The target is a bacterial DUF1905 domain-containing protein.

Target sequence: MWFFVDIAGEAADQIADYAFMRRLEFGRARGFGSVKVMARVGESRWSTSVFPNGDGQWMLPVKAAIRRAEAIADGDLVRGELALI

Starting minibinder sequence: DLSSPEYRSLMFDHMQYLFMIIWLAAKKNPKLQEVAEKASAVVDRMDAGDEGIDYDEFFKSAEDLAGKHDPKLYKIIKAFHKEMMKLVEALKAQ

Structure prediction before any mutation:
Amino acid sequence: MWFFVDIAGEAADQIADYAFMRRLEFGRARGFGSVKVMARVGESRWSTSVFPNGDGQWMLPVKAAIRRAEAIADGDLVRGELALI
Amino acid sequence: DLSSPEYRSLMFDHMQYLFMIIWLAAKKNPKLQEVAEKASAVVDRMDAGDEGIDYDEFFKSAEDLAGKHDPKLYKIIKAFHKEMMKLVEALKAQ
Repeated sequence: MWFFVDIAGEAADQIADYAFMRRLEFGRARGFGSVKVMARVGESRWSTSVFPNGDGQWMLPVKAAIRRAEAIADGDLVRGELALI
Repeated sequence: DLSSPEYRSLMFDHMQYLFMIIWLAAKKNPKLQEVAEKASAVVDRMDAGDEGIDYDEFFKSAEDLAGKHDPKLYKIIKAFHKEMMKLVEALKAQ
């Protein structure tokens, strides 16, 4: 099953700032306020949206195949990179 | 106006966001696990490029399952149902 990983700290702040700047450029928020990213965790790289979870919190969807390939369990601290696109 | 790839991207975001909401609810209420599994399976099929998904059937099933256990989630699913069908019709019009 797909699950979600919390994006916290400075990364979440950068995503929120980017979402705000995109809103200014296009005059409105896109969809649900989601932001397109290139995610990298271990050997896995993929394009996805990240979704706001209120109050400056963001969530990264992770499909089952990536979860298994990178041995990620629900609640794990996951190290990775996000590139805004 | 949006292109067909743009509509498909919005539909995928729509389903991923709904799945997030269901997933969070299911963590608090195990009776919603079946709804979460069904939503995850639809996201997985969309990610694989499956063009044959019956979205109306999924939403009706999810509404029925959620309605038994979580009236607030039921209302959220119904709202997403209405919006998804607008996207489906818009994609067909392309």

All structures and outcomes here are predictions from a structural model, plausible but not confirmed by measurement.

What does M20I do to the binder's first helix, where Met20 lies against the target's Phe4, Phe51 and Met59?

The predicted effect is negative, so the starting design remains the reference, the best design so far and the basis for the next variant. Ile20 reaches the same residues, leaving the decline unexplained by contacts, though flexible methionine may fit this hydrophobic patch better than branched isoleucine.

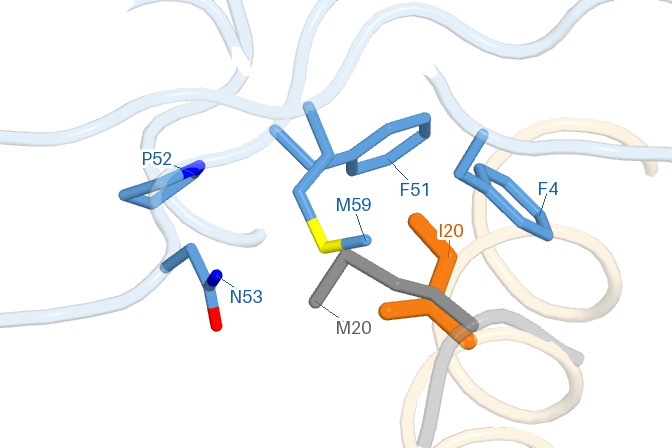
M20I, with the old side chain gray, the new one orange, and target residues including Phe4, Phe51 and Met59 blue. Dashes in these pictures mark polar contacts in a single prediction; the text counts only contacts that most of the models share.

The binder's Gln16 touches target Phe51 and Pro61, and its Trp23 touches target Phe3 and Phe4. What follows from Q16I with W23Y?

The variant is about level with the reference and is set aside. Ile16 adds target Trp2 and Phe4, and Tyr23 hydrogen-bonds to target Asp74. However, binder Ser9 and Asp13 lose their polar links to target Arg30, which may offset those gains.

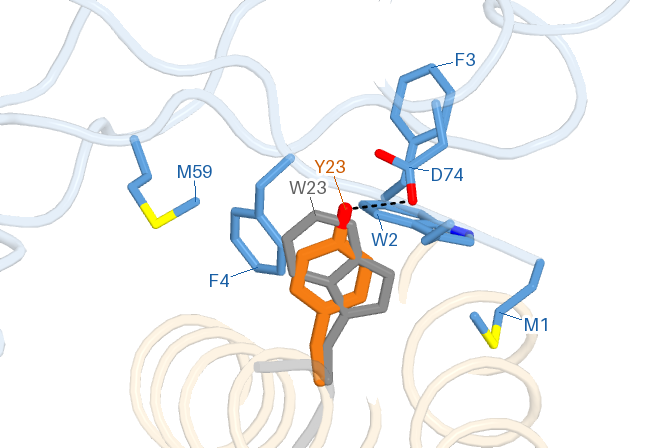
W23Y beside target Phe3, Phe4 and Asp74.

What if Q16F, at that same glutamine, comes with K27R, where binder Lys27 forms a salt bridge with target Asp74?

This variant is far inferior by the score. Phe16 reaches the same residues as isoleucine did, but binder Asp13 loses contact with target Phe51, and Arg27 only grazes Asp74. A crowding ring, the missing salt bridge or both could be responsible.

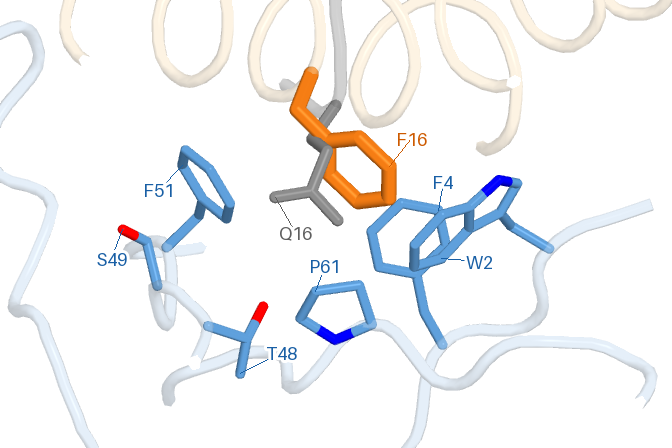
Q16F among target Trp2, Phe4, Phe51 and Pro61.

How does Q16I fare alongside H14N, which replaces a histidine resting on target Phe32?

The predicted effect is positive, and this variant becomes the reference. Asn14 keeps the Phe32 contact, while Ile16 spans target Trp2, Phe4, Phe51 and Pro61, a nonpolar surface that plausibly suits it better than glutamine. Binder Leu10 now meets target Arg30, and binder Tyr17 touches target Pro52 and hydrogen-bonds to its backbone. Neither mutation is tested alone, so the credit belongs to the pair.

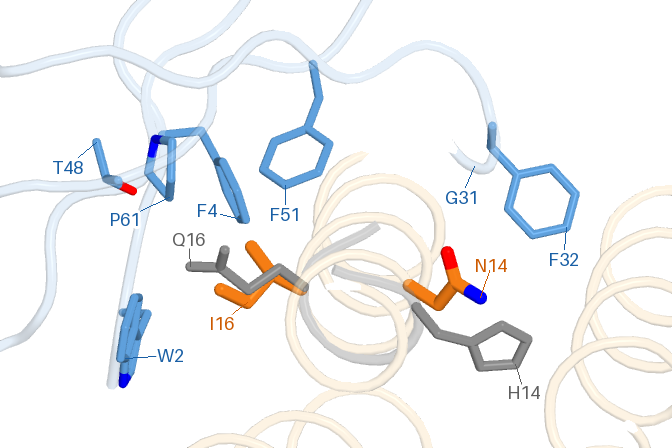
Q16I and H14N with target Trp2, Phe4, Phe32, Phe51 and Pro61.

In the binder's second helix, Ser40 sits against target Met1. What comes of S40M?

The predicted effect is neutral, and the reference stands. Met40 still touches Met1, but binder Phe19 no longer does, so the longer side chain may merely redistribute the packing.

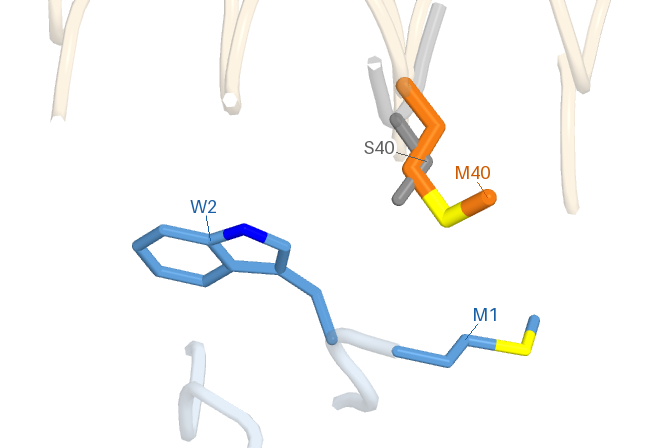
S40M next to target Met1 and Trp2.

What happens when E6L, at a position with no steady target contact, joins F80N, which replaces a fourth-helix ring touching target Phe32?

The result is inferior by the score. Asn80 hardly reaches Phe32, Leu6 makes no lasting contact, and binder Ser9 and Leu10 let go of target Arg30. Lost aromatic packing against this target loop is a likely cause, although E6L may contribute.

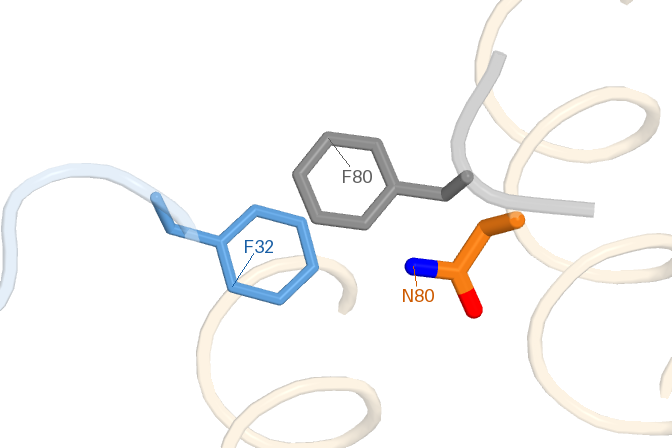
F80N facing target Phe32.

Binder Phe19 covers target Met1, Trp2 and Phe4, while binder Glu37 just brushes Met1. What do F19V and E37Y do together?

By the score, little changes, and neither is kept. Val19 retains only Phe4, and Tyr37 finds no steady partner. The contacts do not explain why this thinner packing is tolerated.

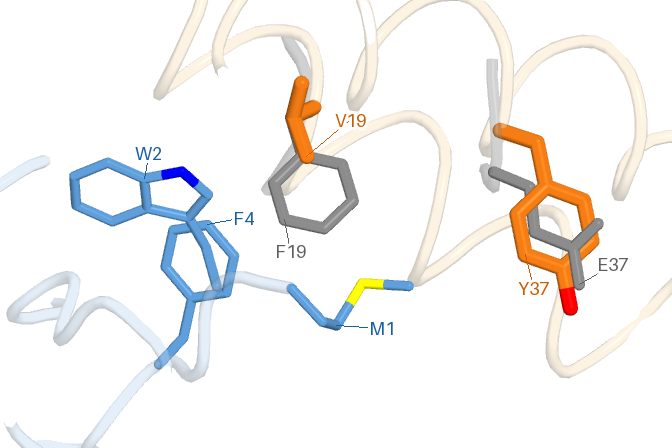
F19V and E37Y near target Met1, Trp2 and Phe4.

What about E83N alone, where the fourth helix's Glu83 leans on target Phe32?

Its predicted effect is negative. Asn83 has no stable target contact, and binder Ser9, Leu10 and Asp13 lose their interactions with target Arg30. The longer glutamate may help hold the loop that carries both Arg30 and Phe32.

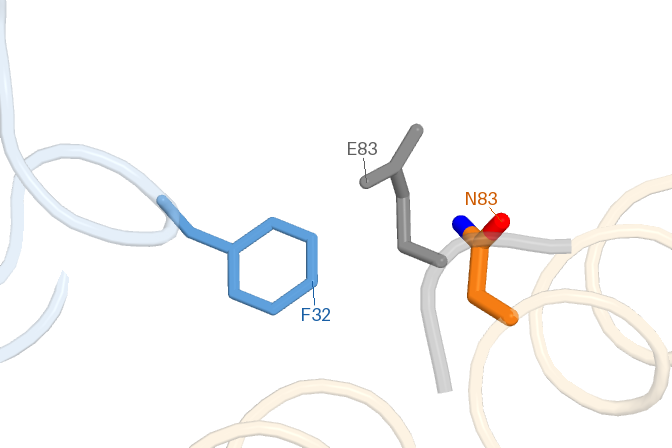
E83N with target Phe32.

In the reference, binder Trp23 touches target Phe3, Phe4 and Asp74, and binder Ser40 touches target Met1. How does W23F with S40K compare?

It is inferior by the score. Phe23 makes no consistent contact, Lys40 scarcely meets Met1, and binder Ile16 loses target Phe4. Packing around the target's N-terminal end appears to loosen, though either mutation could be the cause.

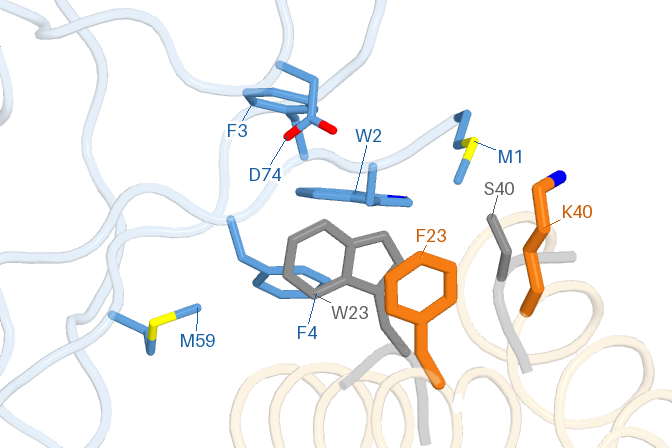
W23F and S40K near target Met1, Phe3, Phe4 and Asp74.

And if W23F is paired with V43L, at a second-helix valine that contacts target Trp2?

The predicted effect is negligible, so the reference is unchanged. Here Phe23 reaches target Met1, Phe3 and Phe4, and Leu43 keeps Trp2, although binder Tyr17 loses target Pro52. Phenylalanine can thus be tolerated at position 23, suggesting that the previous decline involves Lys40 or that particular combination.

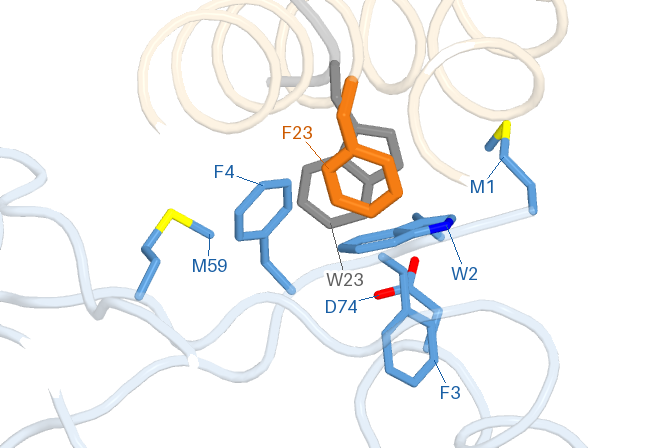
W23F alongside target Met1, Phe3 and Phe4.

Binder Asn14 lies against target Phe32, and binder Leu24 against target Met59. What is the effect of N14L with L24N?

The predicted effect is negative. Leu14 keeps Phe32, while Asn24 trades Met59 for a hydrogen bond to target Asn53. Links to target Arg30 also disappear, including the salt bridge from binder Asp13. The new hydrogen bond probably does not repay these losses.

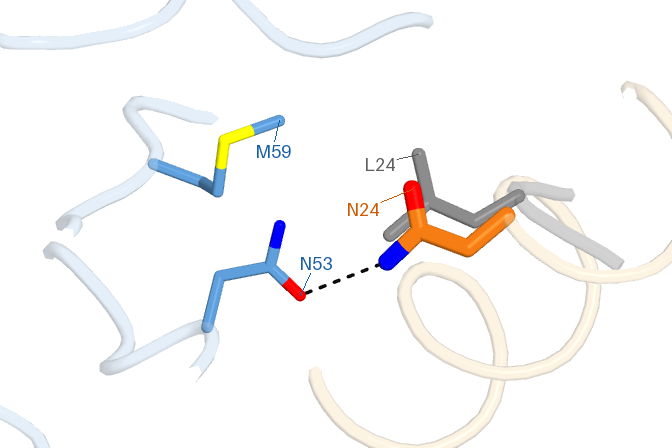
L24N with target Asn53 and Met59.

What results from D1S, at the binder's N-terminus with no steady target contact, plus D44F, which replaces an aspartate hydrogen-bonded to target Trp2?

This variant is superior by the score, and both mutations pass into the reference. Neither new residue contacts the target steadily, and binder Phe19 and Trp23 lose some packing, so the contacts offer no explanation for the gain.

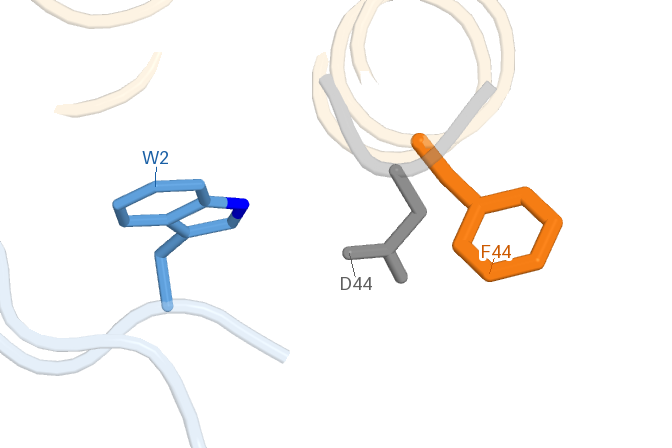
D44F near target Trp2.

Binder Asn14 still touches target Phe32, and binder Met20 now meets target Phe4, Asn53 and Met59. Where do N14W and M20S lead?

The predicted effect is strongly negative, and the model cannot place the binder with confidence. Serine may leave the hydrophobic patch uncovered, and tryptophan may be too bulky beside Phe32, but their effects cannot be separated.

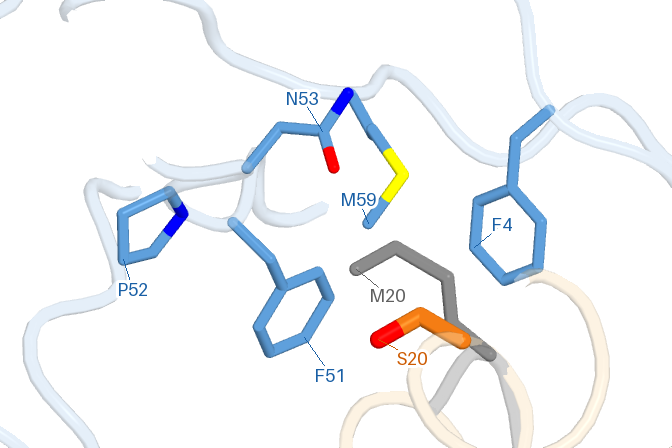
M20S with target Phe4, Phe51, Asn53 and Met59.

Binder Tyr17 contacts target Phe32, Phe51 and Pro52, and binder Asp47 forms a salt bridge with target Lys63. How does the design respond to Y17M with D47Q?

It is far inferior by the score, and no reliable arrangement of the complex emerges. Methionine lacks tyrosine's ring and the hydroxyl suited to bonding Pro52's backbone, while glutamine lacks aspartate's charge. Either loss could matter.

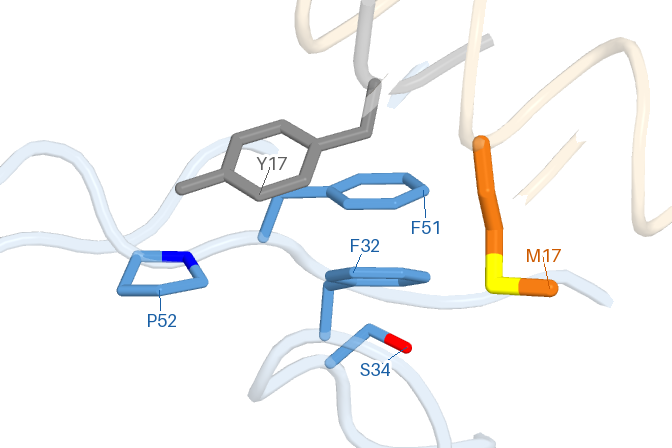
Y17M with target Phe32, Phe51 and Pro52.

What does V43A do on its own, shortening the valine that rests against target Trp2?

The predicted effect is positive, making this variant the reference. Ala43 still touches Trp2, and binder Phe19 regains its contact with that ring. The smaller side chain may let Trp2 settle closer, although leucine was tolerated here alongside W23F, so size alone is no simple rule.

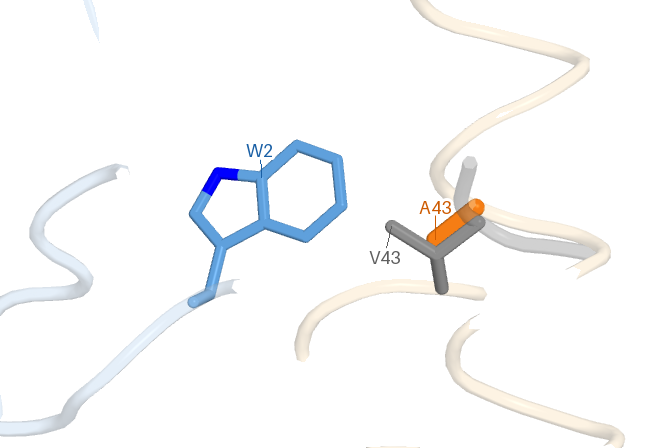
V43A beside target Trp2.

Binder Leu10 rests on target Arg30, and binder Tyr17 sits among target Phe32, Phe51 and Pro52. What do L10A and Y17R bring?

Their predicted effect is strongly negative, and the binder's placement becomes uncertain, so neither is kept. Charged arginine probably suits this aromatic site poorly, and alanine may fall short of Arg30. Both variants that replace Tyr17 fare very badly, which points to its importance, though each carries another mutation.

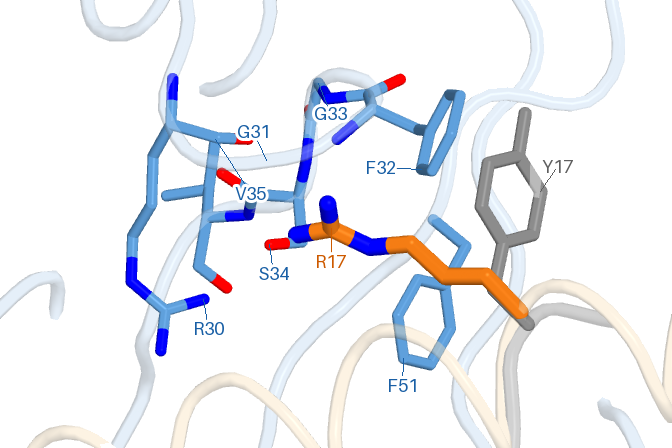
Y17R, with the variant laid onto the earlier design's pose, near target Arg30, Phe32 and Phe51.

Which design is best overall?

It is the one carrying D1S, H14N, Q16I, V43A and D44F. It is far superior to the starting design by the score, and its interface is predicted with confidence.

Final sequence: SLSSPEYRSLMFDNMIYLFMIIWLAAKKNPKLQEVAEKASAVAFRMDAGDEGIDYDEFFKSAEDLAGKHDPKLYKIIKAFHKEMMKLVEALKAQ

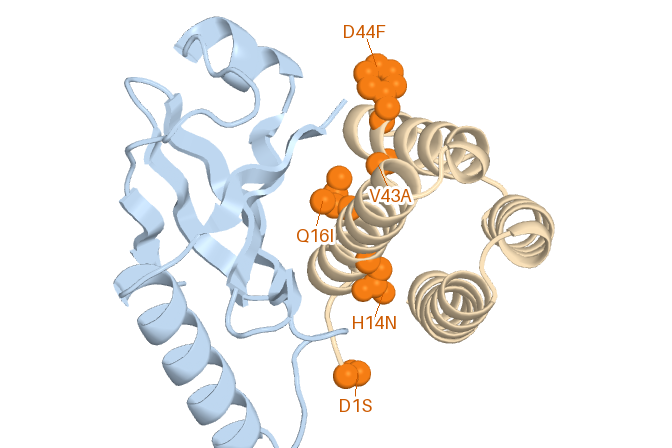
The whole final complex, with the target pale blue, the binder pale orange and side chains that differ from the start as orange spheres.

What does this target want from a binder?

The predictions favor a helix that lays nonpolar side chains over the target's strand residues Trp2, Phe4, Phe51, Met59 and Pro61. On the binder, that means medium-sized isoleucine at 16, flexible methionine at 20, and tyrosine at 17 for both ring packing and a hydrogen bond to the target's backbone. Binder Phe12, Phe19 and Trp23 extend this surface, with some latitude at 19 and 23, and a small alanine at 43 suits target Trp2.

Around this core, the predictions favor holding the target's loop, with binder Ser9, Leu10 and acidic Asp13 on target Arg30, and binder Asn14, Phe80 and Glu83 around target Phe32. Binder Asp47 supplies a negative charge for target Lys63.

They argue most directly against isoleucine at 20 and asparagine at 83. Paired mutations also caution against replacing the binder's Tyr17, or putting phenylalanine at 16 or small polar residues at 20, 24 or 80. An added contact does not by itself improve the prediction, particularly when the links to target Arg30 are lost along the way.